# Nanobody mutations against a STAS/SEC14 domain-containing protein

The target is a STAS/SEC14 domain-containing protein from Myxococcales.

Target sequence: MTLWYFPGERIVRHEMHQYPGRETLEQVLMCGLELMREKGATKWLSDDRAGGALPRSHHEWGQNIWAPQAIAAGWRYWALLPPAEAIGNANMNRLVEVYAAKGVTAQIFREVGSAYRWLCQADAPAQKRSVRSG

Starting nanobody, numbered sequentially along the chain: QVQLVESGGGLVQAGGSLRLSCAASGYTSSIYVVGWYRQAPGKERELVAGIFLKTGNTYYADSVKGRFTISRDNAKNTVYLQMNSLKPEDTAVYYCAAVLDIRSFELYWGQGTQVTVSS

Backbone model:
């Protein structure tokens, strides 16, 4: 896995090259959370395309352990690139709704460039965002 | 290279306390984070707590919040896990692990220490 910080956009990104095992994944995500705190970032890009289907226990850990701490640290925007077999899955739509209820605006993407552009625009000034249709 | 040695495990009755130590040696100045993990029989290894050595920021699993405290003594290259109000469900082998460089994310593991909580 690779962890990136983009200082101009204040984005933390993780990228799976393969599923690294639960312990490594959790530690990477906690390190990214520390970067988020240190840098005052609110935007996370999850690039899980090469990771395959994640264990159910990882999703439970993410919701119960990682997410509350990330939200407390200021996490607001989430761009997710899931593995191809997960795209269009009803579970992905439910995931977006679960995190919206927690105050995290989430969206699913197929391409990193689109995810990046969306994150760059996510915290545009309230006036610009309020005049947008949709 | 870094080596980690856990100590402080043992048998304790429910409601009791133990303090685990994770002593680091070798190239310790580059350790970014130390985490405690545990593995109960028949279960997956799970994160318990972690501490970032530069900032002192900590994190905990929900199951241990309010009962366990992770701390550090950078002068001794040692991380501690204070475990209070122990429950039988806390019975596991406890491991410390370190990340030296956030770019590599390779975990350097200790050998583990057994904690057994009797009812």
């Amino acid at each position: 896995m690779t962890l990136w910080y983009f200082p101009g956009e204040r984005i933390v990104r993780h990228e799976m090259h393969q599923y690294p095992g639960r312990e490594t994944l959790e530690q990477v995500l906690m390190c990214g959370l520390e970067l988020m705190r240190e840098k005052g970032a609110t935007k996370w890009l999850s690039d899980d395309r090469a990771g395959g289907a994640l264990p159910r226990s990882h999703h439970e850990w993410g919701q119960n352990i990682w997410a509350p701490q990330a939200i407390a640290a200021g996490w607001r925007y989430w761009a997710l690139l899931p593995p191809a077999e997960a795209i269009g899955n009803a579970n992905m739509n439910r995931l977006v709704e679960v995190y919206a209820a927690k105050g995290v605006t989430a969206q699913i993407f197929r391409e990193v460039g689109s995810a990046y552009r969306w994150l760059c625009q996510a915290d545009a000034p309230a006036q610009k965002r309020s005049v947008r249709s949709g | 290279q870094v080596q980690l040695v856990e100590s402080g495990g043992g048998l304790v009755q429910a409601g009791g306390s133990l303090r685990l130590s994770c002593a680091a040696s070798g190239y310790t100045s580059s350790i970014y984070v130390v985490g405690w993990y545990r593995q109960a029989p028949g279960k997956e290894r799970e994160l318990v707590a972690g501490i970032f050595l530069k900032t002192g920021n900590t994190y905990y699993a929900d199951s241990v919040k309010g009962r366990f405290t992770i701390s550090r003594d950078n002068a001794k290259n040692t991380v501690y896990l204070q475990m209070n109000s122990l429950k039988p469900e806390d019975t596991a082998v406890y491991y410390c692990a370190a990340v030296l460089d956030i770019r590599s994310f390779e975990l350097y593991w200790g050998q583990g220490t057994q904690v057994t909580v009797s009812s």

Both the structures and the outcomes below were computed, not measured, so experiments could show different binding.

1. The first step was G35T/I102V. Gly35, in CDR1, made no lasting contact with the target, while Ile102, in CDR3, only grazed the target's Leu3 and Leu35. The double mutant ranked higher than the starting sequence and became the parent sequence. Thr35 formed a hydrogen bond to the target's Gln27, and Val102 still brushed Leu3. Elsewhere, the binder's Tyr37 gained a hydrogen bond to the backbone of Glu23. A likely reason is that threonine brought a polar side chain to a place where glycine had none, though the two mutations were not tested apart.

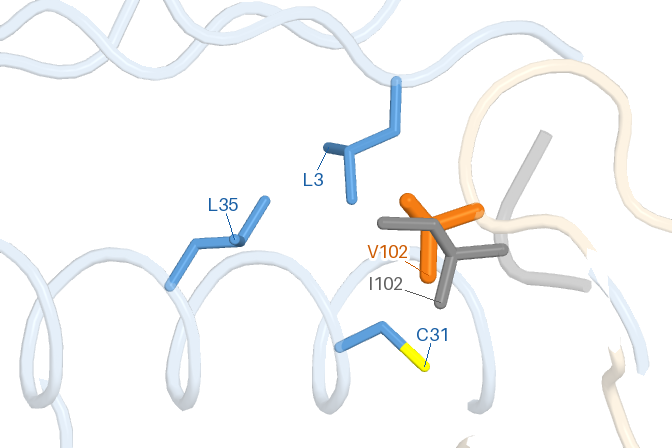
Close-up of I102V near the target's Leu3, Cys31 and Leu35, with the old side chain in gray, the new one in orange and the target's residues in blue. Throughout, dashed lines are the polar contacts of just the one model drawn; the text goes by what most predictions agree on, which may be fewer bonds.

2. Next came Y59R/S104G. Tyr59, in CDR2, hydrogen-bonded to the target's Gln27 and lay against Met30. Ser104, in CDR3, made only slight contact with Met1. This pair came out far behind in the prediction, and the parent sequence was kept. The model gave no reliable placement for the mutant, so its new contacts cannot be described. Replacing an aromatic ring beside Met30 with a charged side chain may have contributed, but the loss of Ser104 was not separated from it.

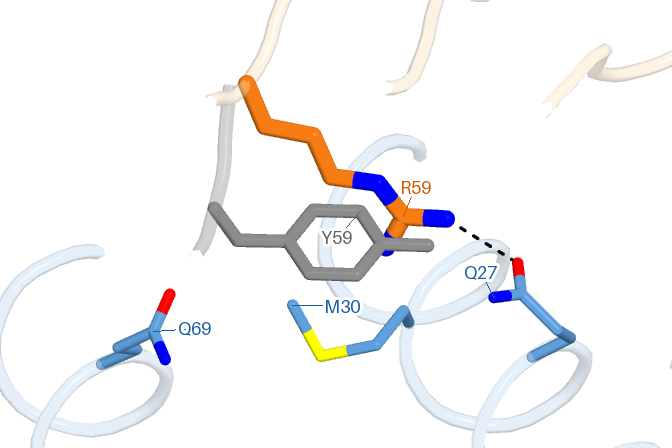
Close-up of Y59R with the target's Gln27, Met30 and Gln69.

3. The step N57H/S104Y changed CDR2 and CDR3 together. Asn57 both hydrogen-bonded to and rested against the target's Glu34; Ser104 had its slight contact with Met1. The prediction placed the mutant level with the parent sequence, which was left unchanged. His57 lost the hydrogen bond but kept its contact with Glu34 and added one with Arg37. Tyr104 found no lasting partner, while the binder's Tyr32 reached Glu34 and Leu107 reached Thr24. These losses and gains may have roughly balanced.

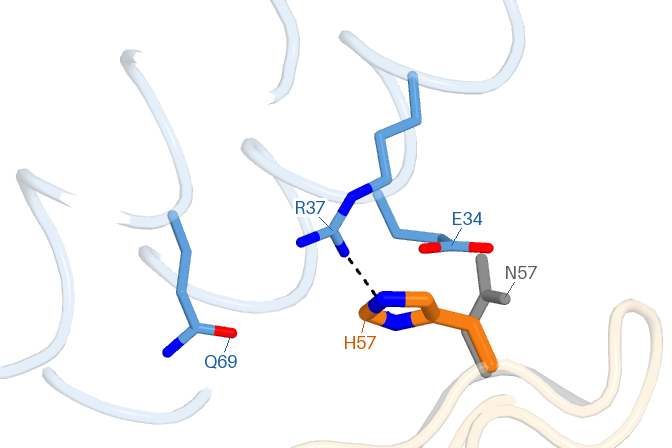
Close-up of N57H with the target's Glu34, Arg37 and Gln69.

4. V99N/L107T altered two CDR3 residues. Val99 sat against the target's Gln27, and Leu107 covered both Glu23 and Gln27. The double mutant ranked far lower, so the parent sequence stood. With no dependable pose, nothing can be said about the contacts of Asn99 or Thr107. Both mutations replaced a hydrophobic side chain with a more polar one, which probably weakened the packing, but the result does not show which of them mattered more.

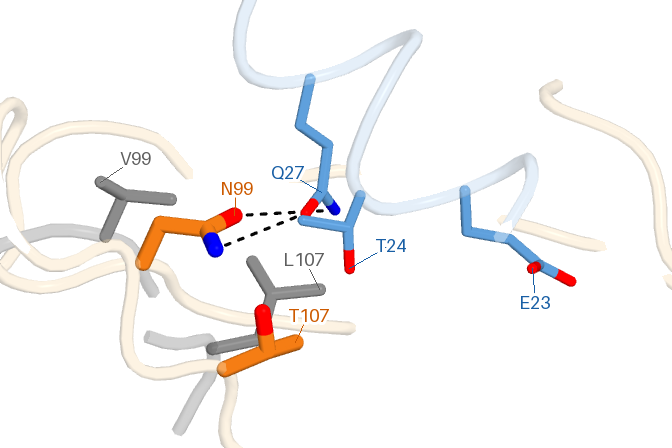
Close-up of L107T and V99N with the target's Glu23, Thr24 and Gln27.

5. F52L/S104T paired a CDR2 mutation with one in CDR3. Phe52 was in contact with the target's Met30, Cys31 and Glu34, and Ser104 touched Met1 lightly. In the prediction the mutant came out far behind, and the parent sequence did not change. The modelled complex was too uncertain for its contacts to be read. Leucine is hydrophobic like phenylalanine but lacks the aromatic ring, a plausible source of the loss; this pair alone could not assign it to either mutation.

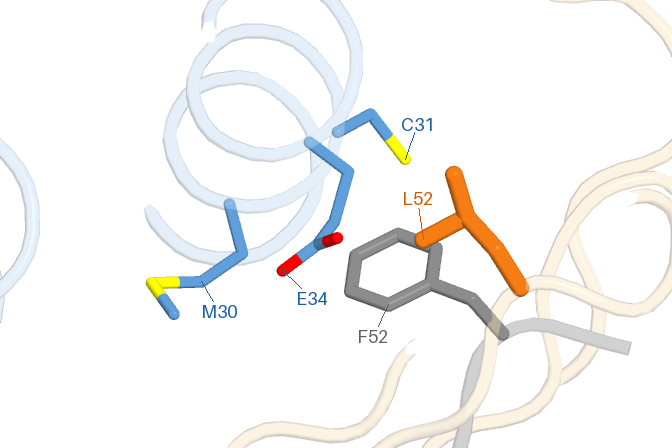
Close-up of F52L, made together with S104T, showing the target's Met30, Cys31 and Glu34.

6. F52L was then made alone, with Ser104 left in place. The residue being replaced was again the CDR2 phenylalanine that lay against Met30, Cys31 and Glu34 of the target. The single mutant also ranked far lower than the parent sequence, which was retained. Again no trustworthy pose emerged. Here the drop belonged to position 52 itself, and the missing aromatic ring is the likeliest explanation.

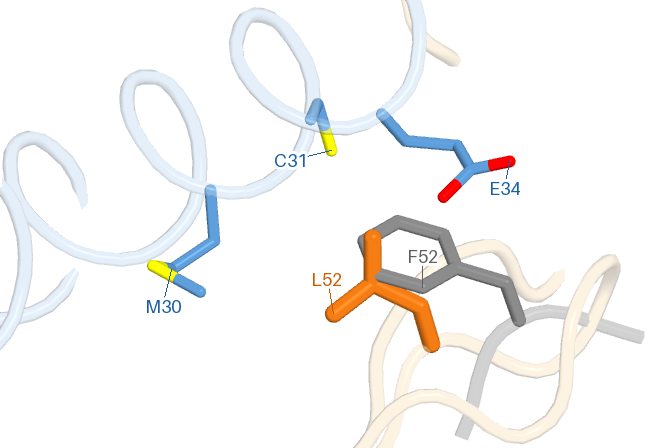
Close-up of F52L as a single mutation, with the target's Met30, Cys31 and Glu34.

7. F52I/S104N put a branched aliphatic side chain at position 52 and an amide at position 104. The residues replaced were Phe52, with its contacts to the target's Met30, Cys31 and Glu34, and Ser104, with its faint touch on Met1. The pair fell far behind in the prediction, leaving the parent sequence as it was. The model could not place the mutant with confidence. Isoleucine, too, has no aromatic ring, which may account for much of the loss, although S104N was not tested separately.

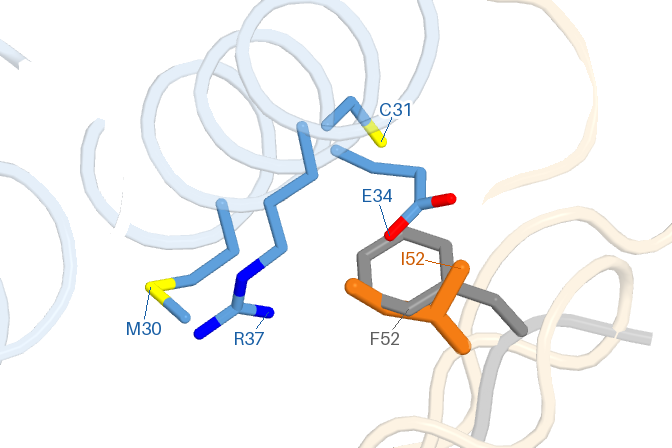
Close-up of F52I with the target's Met30, Cys31, Glu34 and Arg37.

8. L107E was a single mutation in CDR3. Leu107 rested on the target's Glu23 and Gln27. The mutant ranked far below the parent sequence and was not carried forward. Its pose was too unsure to show what Glu107 contacted. Since the old side chain lay against Glu23, the new negative charge was probably repelled there, and the hydrophobic contact was given up as well.

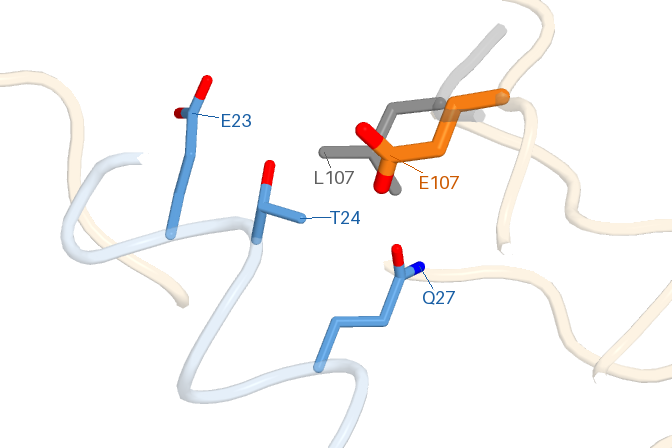
Close-up of L107E with the target's Glu23, Thr24 and Gln27.

9. L107H tried a different polar side chain at the same CDR3 position, again replacing the leucine that covered the target's Glu23 and Gln27. The mutant came out behind in the prediction, by a plain margin rather than a large one, and the parent sequence remained. His107 hydrogen-bonded to Gln27 and kept contact with it, but no longer covered Glu23; the binder's Arg45 moved into contact with Glu23 instead. The new hydrogen bond probably did not make up for the lost hydrophobic side chain.

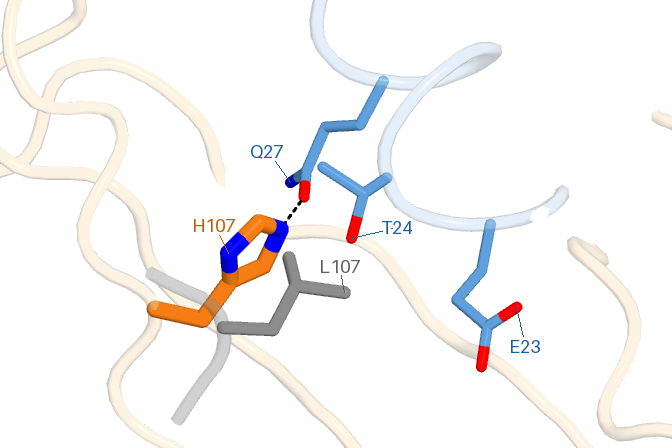
Close-up of L107H with the target's Glu23, Thr24 and Gln27.

10. F52E/S104A placed an acid in CDR2 and removed a hydroxyl from CDR3. Phe52 had been touching the target's Met30, Cys31 and Glu34, while Ser104 made its marginal contact with Met1. The mutant ranked far lower, and the parent sequence was kept. No contacts could be assigned, for want of a reliable pose. A negative charge close to the target's Glu34 was likely unfavorable, on top of the lost ring; any part played by S104A is unknown.

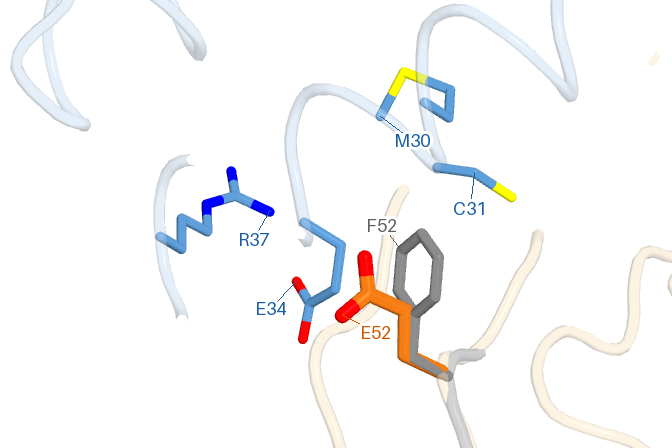
Close-up of F52E, with the variant laid onto the earlier design's pose, and the target's Met30, Cys31, Glu34 and Arg37.

11. Y32L was a single mutation in CDR1, where Tyr32 lay against the target's Cys31. The mutant came out behind the parent sequence, which therefore carried on. Leu32 held no lasting contact with the target. The binder's Leu107 gained contact with Thr24, but Tyr37 lost its hydrogen bond to the backbone of Glu23. Leucine is smaller than tyrosine and has no ring, which may be why the contact with Cys31 disappeared.

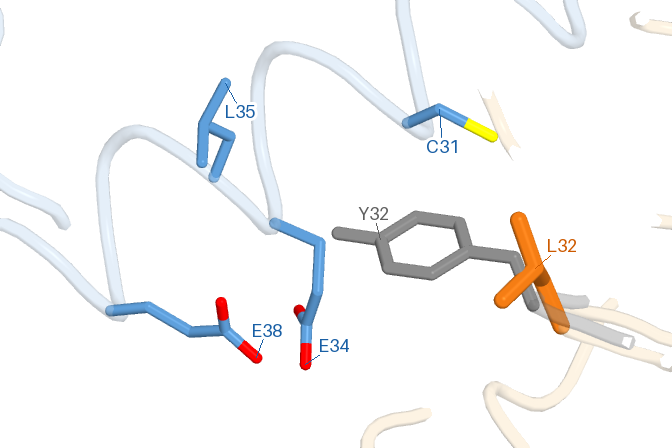
Close-up of Y32L with the target's Cys31, Glu34, Leu35 and Glu38.

12. T35G/F105I returned position 35 in CDR1 to glycine and changed a CDR3 aromatic. Thr35 hydrogen-bonded to the target's Gln27, and Phe105 was nestled against Leu3, Gln27, Val28 and Cys31. The prediction put this pair far behind, and the parent sequence was unaltered. Without a settled pose, the new contacts are unknown. Glycine cannot supply the side-chain hydrogen bond of threonine, which may be part of the reason; how much F105I contributed is unclear.

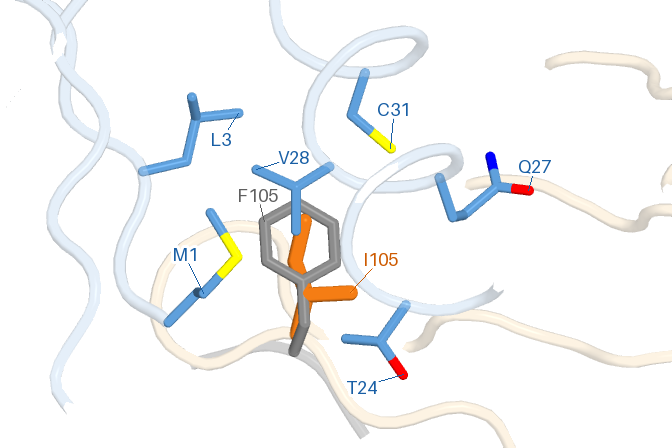
Close-up of F105I with the target's Met1, Leu3, Thr24, Gln27, Val28 and Cys31.

13. Y32D/V102W joined a CDR1 mutation to one in CDR3. Tyr32 leaned on the target's Cys31, and Val102 made slight contact with Leu3. The double mutant ranked far lower than the parent sequence, which was held. The model offered no firm placement for either new side chain. Aspartate gave up the aromatic contact with Cys31 for a small charged group, a probable handicap, but the much bulkier Trp102 could also have been at fault.

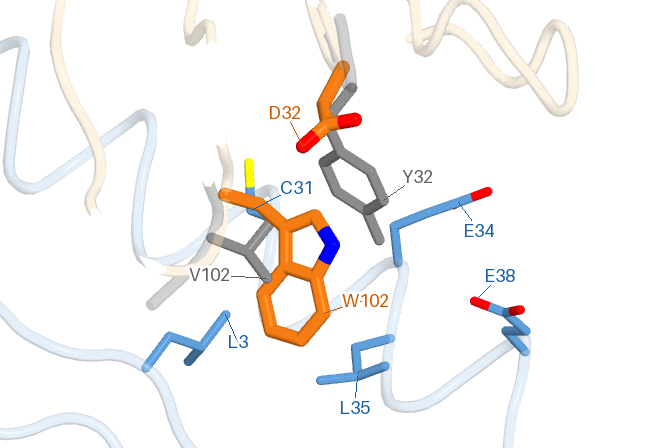
Close-up of V102W and Y32D with the target's Leu3, Cys31, Glu34, Leu35 and Glu38.

14. T35S/F52V changed CDR1 and CDR2. Thr35 supplied a hydrogen bond to the target's Gln27, and Phe52 contacted Met30, Cys31 and Glu34. The mutant finished far behind in the prediction, so the parent sequence persisted. Its contacts could not be read from so uncertain a model. Serine keeps a hydroxyl, whereas valine loses the aromatic ring and much of the bulk of phenylalanine, so F52V is the likelier cause, though not an isolated one.

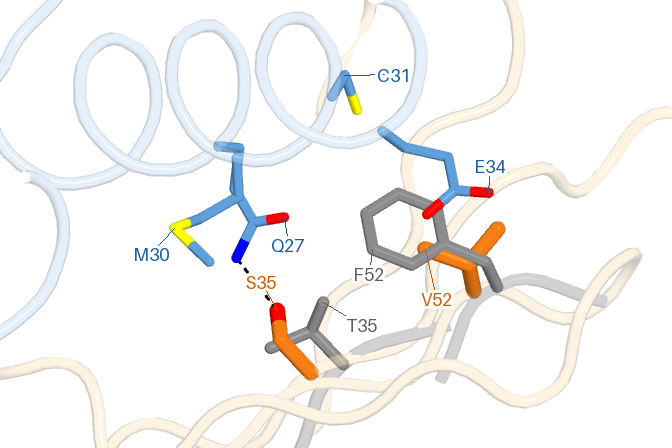
Close-up of F52V and T35S with the target's Gln27, Met30, Cys31 and Glu34.

15. K54R/F105G combined a CDR2 mutation with one in CDR3. Lys54 only skimmed the target's Glu38, while Phe105 was in contact with Leu3, Gln27, Val28 and Cys31. The pair ranked far higher and became the new parent sequence. Arg54 formed a salt bridge with Glu38, while Gly105 kept only faint contacts with Thr24, Gln27 and Val28. Elsewhere in the binder, Tyr32 reached Glu34, Thr35 also rested on Gln27, and the backbone of Arg103 hydrogen-bonded to the backbone of Leu3. The new salt bridge probably helped, but the contacts do not explain why losing the phenylalanine was tolerated, and the two effects were not separated.

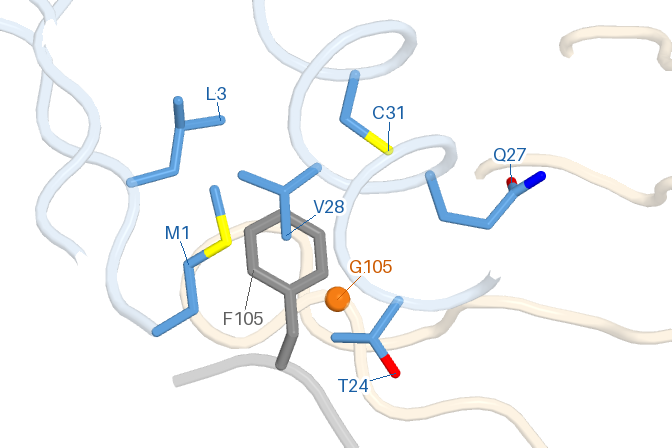
Close-up of F105G with the target's Met1, Leu3, Thr24, Gln27, Val28 and Cys31.

16. T55S was a single mutation in CDR2, where Thr55 hydrogen-bonded to the target's Glu34. The mutant came out ahead in the prediction and replaced the parent sequence. Ser55 kept the hydrogen bond to Glu34. Farther away, the binder's Tyr32 gained a hydrogen bond to Glu38, and Arg45 formed a salt bridge with Glu23. Those additions may account for the gain, but the contacts do not show how the loss of one methyl group led to them.

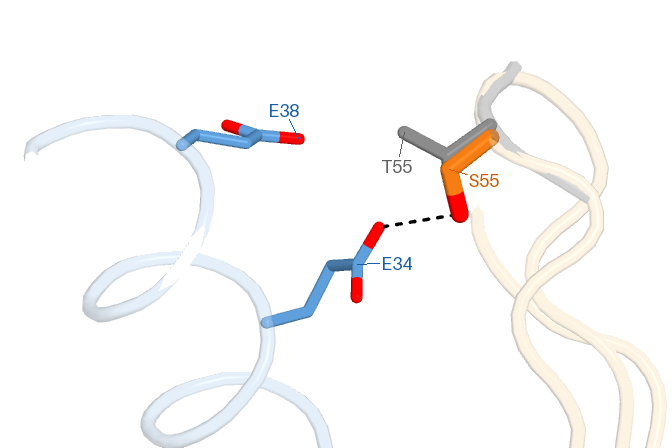
Close-up of T55S with the target's Glu34 and Glu38.

The best-ranked sequence overall was the one from step 16, which carried G35T, I102V, K54R, T55S and F105G and ranked far above the start.

Final sequence: QVQLVESGGGLVQAGGSLRLSCAASGYTSSIYVVTWYRQAPGKERELVAGIFLRSGNTYYADSVKGRFTISRDNAKNTVYLQMNSLKPEDTAVYYCAAVLDVRSGELYWGQGTQVTVSS

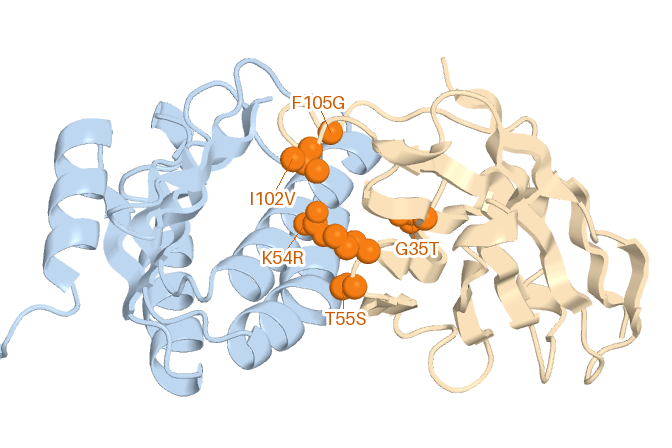
The whole final complex, with the target in pale blue, the binder in pale orange and the side chains that differ from the start as orange spheres.

What this target wants from a binder, as far as the predictions go, is an aromatic and hydrophobic core surrounded by polar and basic side chains that answer its acidic residues. Position 52 favored phenylalanine against Met30, Cys31 and Glu34: leucine alone ranked far lower, and isoleucine, valine and glutamate did so in pairs. Position 107 favored leucine over Glu23 and Gln27; histidine was worse and glutamate far worse, each on its own. Position 32 favored tyrosine over leucine.

Around that core, the predictions favored a hydroxyl at position 55 facing Glu34, with serine ahead of threonine. Arginine at 54, paired with Glu38, and threonine at 35, bonded to Gln27, both appeared in higher-ranked designs, but only alongside other mutations. The same caution applies to glycine at 105. In the final model, Glu44 met Arg22 and Arg45 met Glu23, so these untested framework charges seem worth keeping.

The clearest things to avoid were an acid at 107 and the loss of the ring at 52. Arginine at 59, asparagine at 99 and aspartate at 32 also look risky, though each was tried only in a pair. Position 104 remains open, because none of its mutations was tested alone.